# Side-chain preferences of a minibinder against a Herpetosiphon DUF2690 protein

An aspartate in a loop of the target, a DUF2690 domain-containing protein from Herpetosiphon, set a negative charge beside a patch of cysteine, valine and glycine on its strands. An 81-residue helical minibinder was modelled across both features. Every structure, and every verdict on whether mutations strengthened, weakened or maintained binding, was computed rather than measured.

Target sequence: MMIQSPVSTYAATCSGTGCNGKDPQASGCASGATTVATAYFTGGYVELRWSATCQTNWARVVSTSGNKYLKAYIVQQNVGELYASNVYGQSTYSPMKYAPTGQIYIQACGFMATQPNTDVGSGNCTGFY

Starting binder sequence: MSLVELMVRAAFRSGLNPADLRKVLEEYAKEHGISVEEAKRRFIEEAEKAIKEGKVSELFKRMFKGDSGYLRFLIRKIKEL

The predicted pose of the binder on its target:
């Protein structure tokens, strides 16, 4: 006999460095993900997301001011920008980086604009975590 | 390395932390015999020029995937120091 509650699990389709550059939703890593930090800017915010299942980080950017040309991207400490997503809409998220706690530090950055293909707009970045 | 590259590397180290950015400017100012305010002005001038002239584009392709957004965030942070 065992008294069991149903357990919902979401298997990831990648592990370790094999998750680098993968989509957090399609990989299953986004299931149960948490927000480590949030940085605000005029009309939106960016979140640093964390998957304990995959030990990955990615950036999620959200407009609170309608549809925008959005860029969500992550930066690795002392390396630079790694992965980005560009979308027209109210939110998007970057591909992810395997970043096990205490070894690799990731910053989430978001940008939004009213026109495509411009670097003129609003945005911000979290710290490195 | 250039002042722009020095400050970008500091930003990538600290996540745009104002205290760390100020410390790097202070060290630069001391090394070059100028005020911190002059170091700030030089950074802003050089960074804005690099964006306008596109000379940062190859560095930016490596570091920023072809845009100047992060450098513009850094300029904003330095102006606020």
């Amino acid at each position: 006999m065992m008294i069991q509650s149903p357990v919902s699990t979401y298997a990831a389709t990648c592990s370790g460095t094999g998750c680098n550059g993968k989509d957090p939703q399609a990989s299953g890593c986004a299931s149960g993900a948490t927000t480590v930090a949030t940085a605000y800017f005029t009309g939106g915010y960016v979140e640093l997301r964390w998957s304990a299942t995959c030990q990955t980080n990615w950036a999620r950017v959200v407009s609170t001011s309608g549809n925008k040309y959005l860029k969500a991207y992550i930066v690795q400490q002392n390396v630079g920008e790694l992965y980005a997503s560009n979308v027209y809409g109210q939110s998007t998220y970057s591909p992810m980086k395997y970043a096990p706690t205490g070894q690799i530090y990731i910053q989430a950055c978001g940008f939004m604009a009213t026109q495509p293909n411009t670097d003129v707009g609003s945005g911000n970045c979290t710290g490195f975590y | 390395m250039s002042l722009v590259e020095l400050m970008v590397r500091a930003a990538f180290r600290s996540g745009l932390n104002p205290a760390d950015l100020r410390k790097v400017l202070e060290e630069y100012a001391k090394e070059h015999g100028i005020s911190v305010e002059e170091a700030k002005r030089r950074f802003i001038e050089e960074a804005e020029k690099a964006i306008k002239e596109g000379k940062v584009s190859e560095l930016f392709k490596r570091m920023f995937k072809g845009d100047s957004g992060y450098l513009r965030f850094l300029i904003r942070k330095i102006k606020e120091l």

Each mutant was made from the current lead, initially the starting design, and compared with it. Mutations were carried forward only where stated.

## Helix 5 and the binder loops

The first mutant changed lysine 65 to glutamine and phenylalanine 73 to tyrosine. Loop residue Lys65 had grazed target Glu81 and Leu82, while Phe73 in helix 5 lay against target Gly123, Asn124 and Cys125. The result was a predicted loss. No reliable complex emerged, and neither mutation could be singled out.

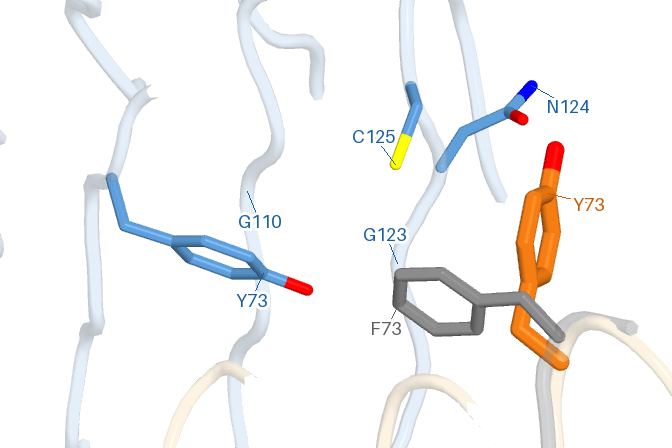
Phenylalanine 73 (gray) to tyrosine (orange), overlaid on the earlier pose, with target Gly123, Asn124 and Cys125 in blue. Each close-up shows one of several predicted models, with close polar atoms joined by dashes; a bond that most other predictions lack is treated as absent in the text.

Leucine 16 to histidine was paired with serine 68 to tryptophan. Leu16, in a loop, had touched target Cys125, and Ser68 in helix 5 had hydrogen-bonded to target Asp119. This mutant was a poorer predicted binder. Its placement was uncertain, perhaps because of added polarity at 16 or bulk at 68.

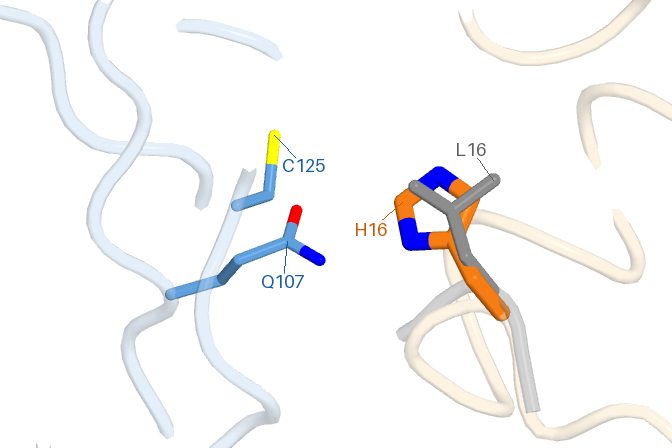
Leucine 16 to histidine, overlaid on the earlier pose beside target Gln107 and Cys125.

Tyrosine 70 to phenylalanine and arginine 76 to leucine both altered helix 5. Tyr70 had contacted target Cys109 and Cys125 and hydrogen-bonded to Gln107, while Arg76 bonded to the target's Gly123 backbone. A predicted loss followed, without a dependable pose. Neither new side chain could form those hydrogen bonds, a plausible cause.

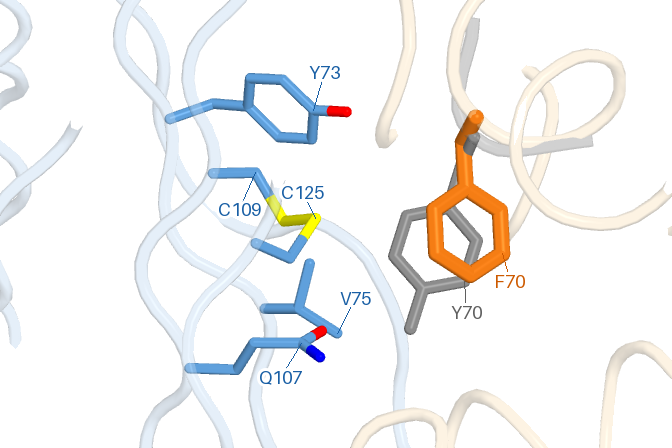
Tyrosine 70 to phenylalanine, overlaid near target Gln107, Cys109 and Cys125.

Lysine 65 to arginine, at the fringe of target Glu81, accompanied tyrosine 70 to arginine, which replaced the ring covering the target cysteines. The pair made a poorer predicted binder that could not be placed reliably. A charge at 70 may have suited that nonpolar patch badly.

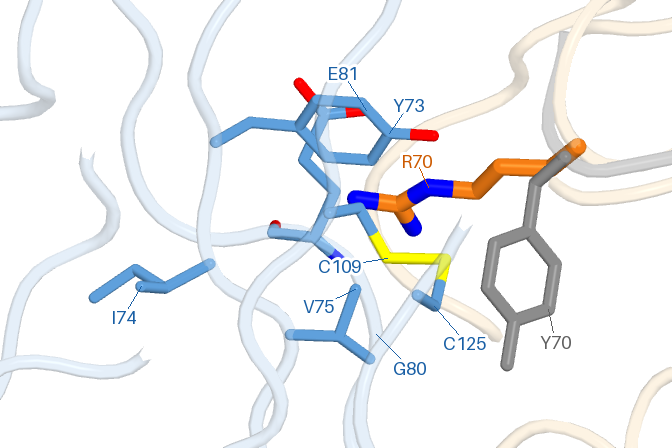
Tyrosine 70 to arginine, overlaid near target Val75, Cys109 and Cys125.

Phenylalanine 73 to leucine, made alone, exchanged the ring lying along target Gly123 to Cys125 for a branched aliphatic group. It brought a predicted gain and became the current lead. Leu73 rested on target Asn124, so broader contact was not the explanation; a smaller side chain may have let the helix seat more comfortably.

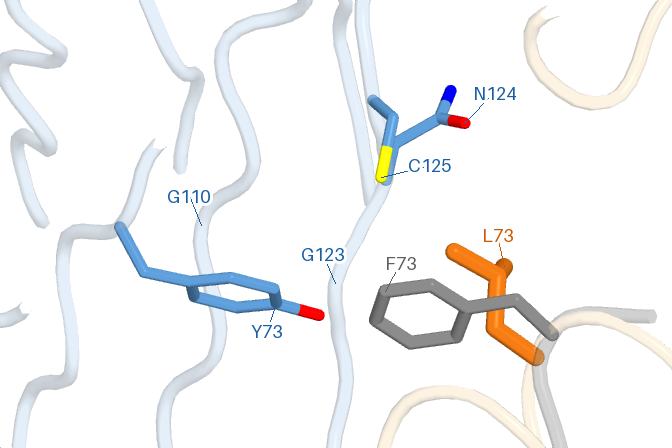
Phenylalanine 73 to leucine beside target Gly123, Asn124 and Cys125.

## Helices 1 and 4 and the charged patch

Alanine 11 to methionine enlarged a helix 1 residue that had only brushed target Phe128. The predicted loss was large. No credible pose remained, and the alanine's sparse contacts did not explain why.

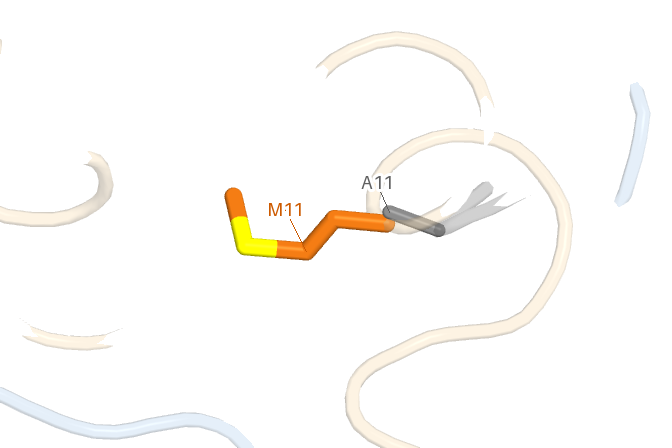
Alanine 11 to methionine, with no target residue near enough to draw.

Methionine 63 to phenylalanine came with glycine 69 to tryptophan. Met63 in helix 4 had shared a backbone hydrogen bond with target Glu81, and Gly69 in helix 5 had scarcely reached target Asp119. Predicted binding was essentially unchanged, and the current lead stayed. Phe63 kept the bond and met target Val79 and Gly80, while Trp69 spread over target residues including Tyr73, Phe111 and Asp119. Binder Tyr70, however, lost its contact with target Tyr73, suggesting that new packing came at the expense of old.

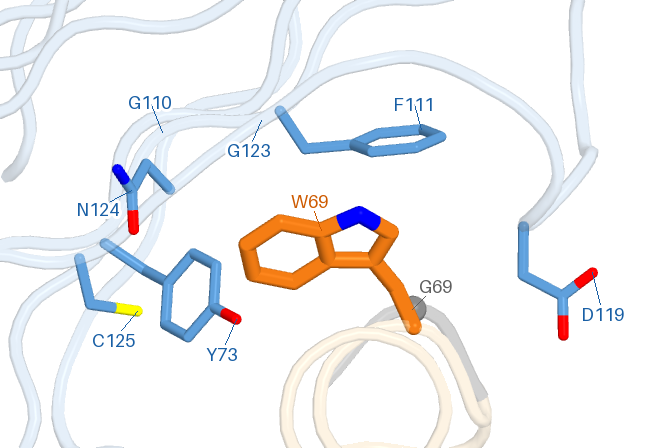
Glycine 69 to tryptophan among target Tyr73, Phe111, Asp119 and Cys125.

Glycine 15 to histidine was combined with glycine 69 to asparagine. The loop backbone at Gly15 had hydrogen-bonded to target Gln107, while Gly69 bordered target Asp119. The mutant was a much poorer predicted binder, with no settled pose. Glycine adopts backbone angles that other residues resist, which the loop may have needed, although Asn69 could also have contributed.

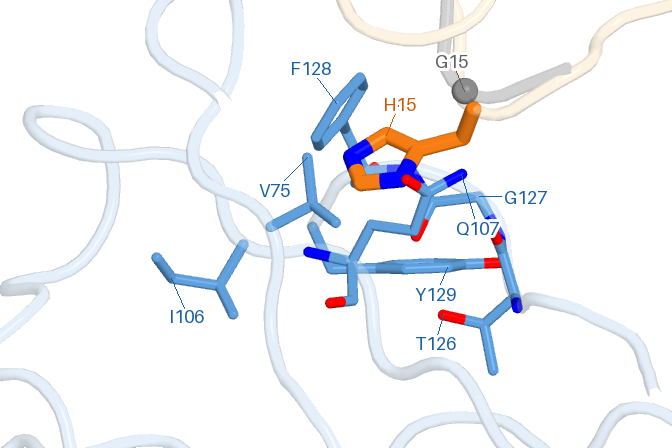
Glycine 15 to histidine, overlaid near target Gln107, Thr126 and Phe128.

Methionine 63 to leucine, at the backbone link to target Glu81, was joined by arginine 72 to glutamate. Arg72 in helix 5 had leaned on target Val120 and formed a salt bridge with Asp119. A large predicted loss resulted. The complex was poorly defined, but repulsion between Glu72 and the target aspartate was a likely factor.

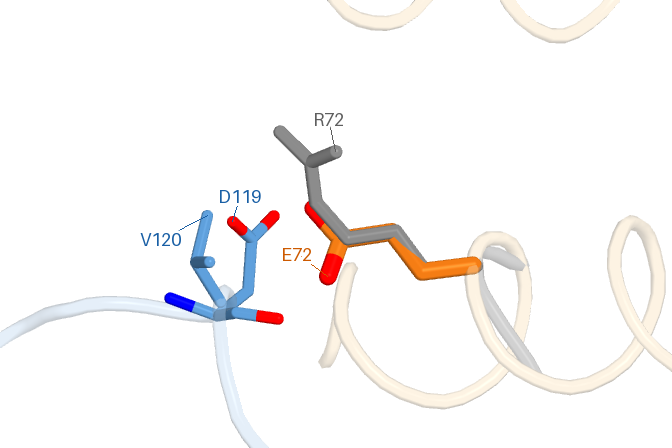
Arginine 72 to glutamate, overlaid beside target Asp119 and Val120.

Another mutant changed arginine 13 to tyrosine and aspartate 67 to lysine. The Arg13 backbone in helix 1 had hydrogen-bonded to target Gln77, and loop residue Asp67 had formed a salt bridge with target Lys71. It was a far poorer predicted binder and lacked a trustworthy pose, possibly because two positive charges would now meet.

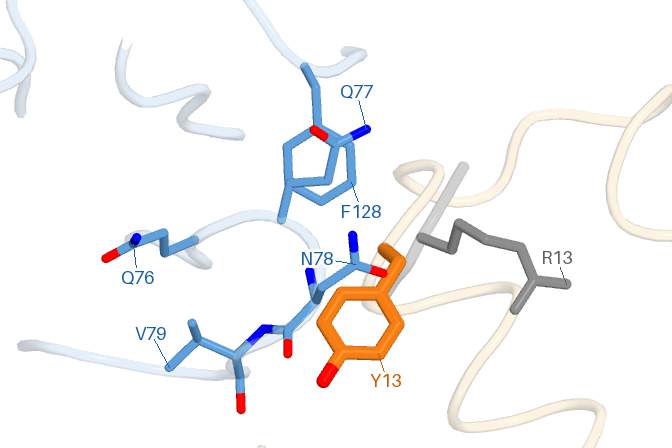
Arginine 13 to tyrosine, overlaid near target Gln77, Asn78 and Val79.

Aspartate 67 to methionine, on its own, made the partner of target Lys71 neutral. This too gave a large predicted loss and an uncertain placement. Removing the carboxylate was apparently costly even without charge reversal, consistent with an important salt bridge.

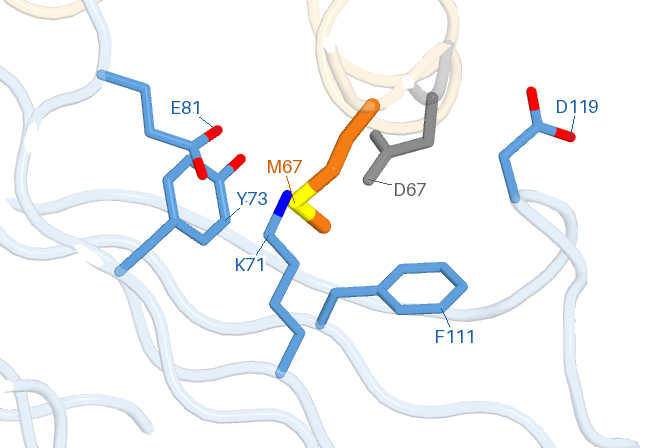
Aspartate 67 to methionine, overlaid near target Lys71, Glu81 and Asp119.

## The target strands and their neighbouring loops

Leucine 16 to phenylalanine put a ring at the loop position touching target Cys125. The outcome was a predicted loss. Phe16 kept that contact, and binder Phe64 and Leu73 reached target Leu82 and Gly123, respectively. However, binder Lys65 left target Glu81 and Arg72 lost its salt bridge, so the extra bulk may have disturbed distant parts of the interface.

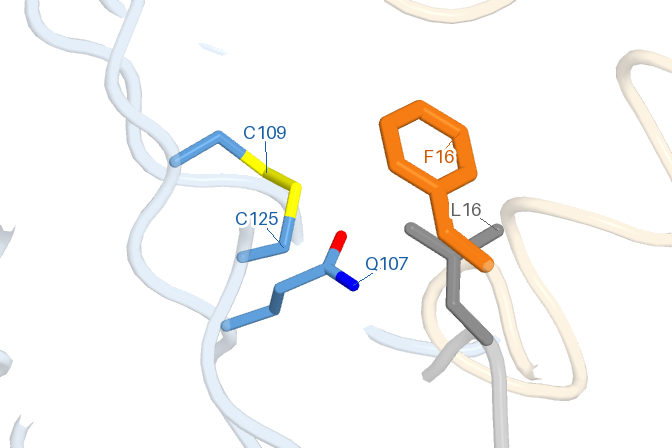
Leucine 16 to phenylalanine beside target Gln107, Cys109 and Cys125.

Phenylalanine 12 to leucine and phenylalanine 64 to leucine were made together. Phe12 in helix 1 had covered target Val75 and Gly80 and shared a backbone hydrogen bond with Asn78, whereas Phe64 in helix 4 only skimmed target Glu81. A large predicted gain made this mutant the current lead. Leu12 kept the bond and the Gly80 contact but released Val75, and Leu64 remained peripheral. Smaller side chains may have eased the fit, though neither mutation could be credited separately.

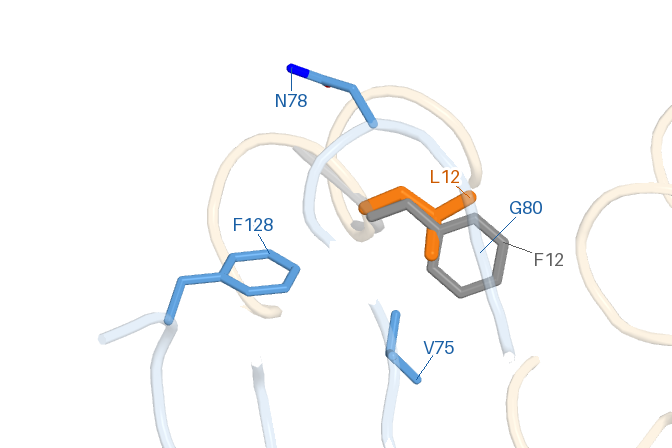
Phenylalanine 12 to leucine beside target Val75, Asn78 and Gly80.

Leucine 73 to tyrosine altered a binder residue that now rested on target Asn124 and Cys125. The mutant was a much poorer predicted binder. The tyrosine touched Cys125 and hydrogen-bonded to the target's Thr126 backbone, and the pose shifted. Binder Ser57 and Lys65 gained hydrogen bonds to target Asp119 and Glu81, respectively, but the binder's Gly15 bond, Leu16 packing and Asp67 salt bridge disappeared. A ring here again seemed to fit less well than leucine.

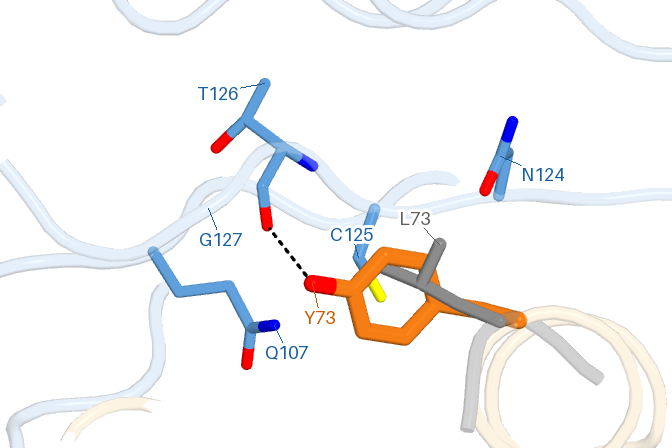
Leucine 73 to tyrosine near target Asn124, Cys125 and Thr126, with the old binder overlaid on the new pose.

Tyrosine 70 to phenylalanine was then made alone. In the current lead, Tyr70 nestled against target Tyr73, Val75, Cys109 and Cys125 and hydrogen-bonded to Gln107. The predicted loss was large, and no reliable pose was found. Because only the hydroxyl had been removed, its bond to Gln107 probably helped to locate the binder.

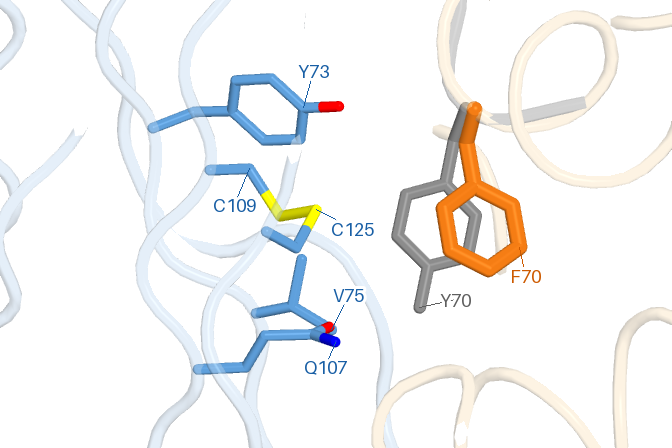
Tyrosine 70 to phenylalanine, overlaid among target Tyr73, Val75, Gln107, Cys109 and Cys125.

Leucine 12 to methionine lengthened the residue that touched target Gly80 and bonded to the Asn78 backbone. It produced a large predicted loss. Met12 kept both interactions and reached target Val75; binder Lys65 gained a hydrogen bond to the target's Leu82 backbone, while Leu73 left target Cys125. These modest changes did not readily explain so large an effect, though leucine's shorter, branched shape may have fitted better.

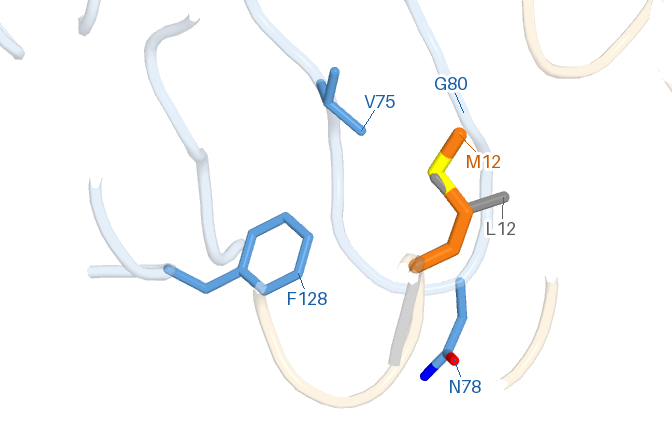
Leucine 12 to methionine beside target Val75, Asn78 and Gly80.

Arginine 72 to glutamate, now unaccompanied, reversed the charge that had lain against target Val120 and paired with Asp119. The result was a far poorer predicted binder. Glu72 still touched Asp119, so repulsion between carboxylates had probably replaced the attraction of the salt bridge.

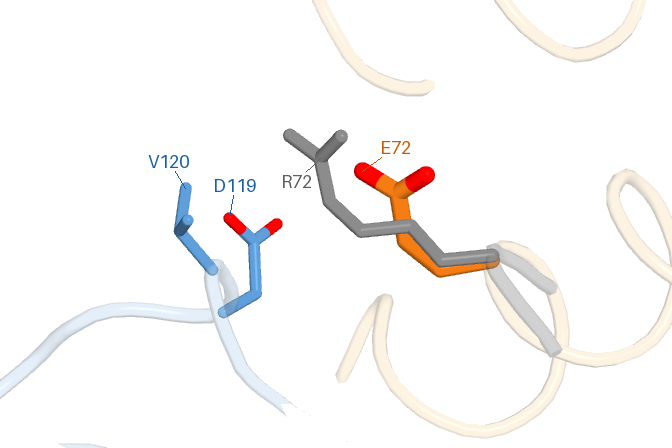
Arginine 72 to glutamate beside target Asp119 and Val120.

## The interface as a whole

The best design carried leucine in place of phenylalanine at positions 12, 64 and 73. It was a far better predicted binder than the starting design, and its interface was modelled with confidence.

Final binder sequence: MSLVELMVRAALRSGLNPADLRKVLEEYAKEHGISVEEAKRRFIEEAEKAIKEGKVSELFKRMLKGDSGYLRLLIRKIKEL

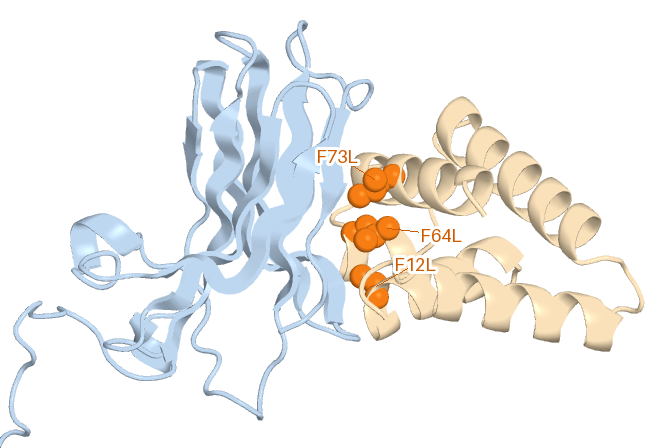
The final complex, with the target pale blue, the binder pale orange and side chains that differ from the start as orange spheres.

The predictions favored a binder with tyrosine at 70, its ring on the target's nonpolar patch and its hydroxyl available to Gln107. They also favored complementary charges, with Asp67 facing target Lys71 and Arg72 facing target Asp119. Backbone hydrogen bonds from binder positions 12, 13, 15 and 63 supported this arrangement, as did side-chain bonds from Ser68, Arg76 and Lys77, whose individual worth was not tested.

For packing, leucine was preferred to methionine at binder position 12, to phenylalanine at 16 and to both rings tried at 73; leucine at 64 was assessed only together with Leu12. The predictions argued against enlarging Ala11, removing the Tyr70 hydroxyl, neutralizing Asp67 or reversing the charge of Arg72, and less certainly against replacing Gly15. Additional contacts did not by themselves bring a predicted gain: the models favored moderately sized nonpolar side chains that left the polar pairings intact.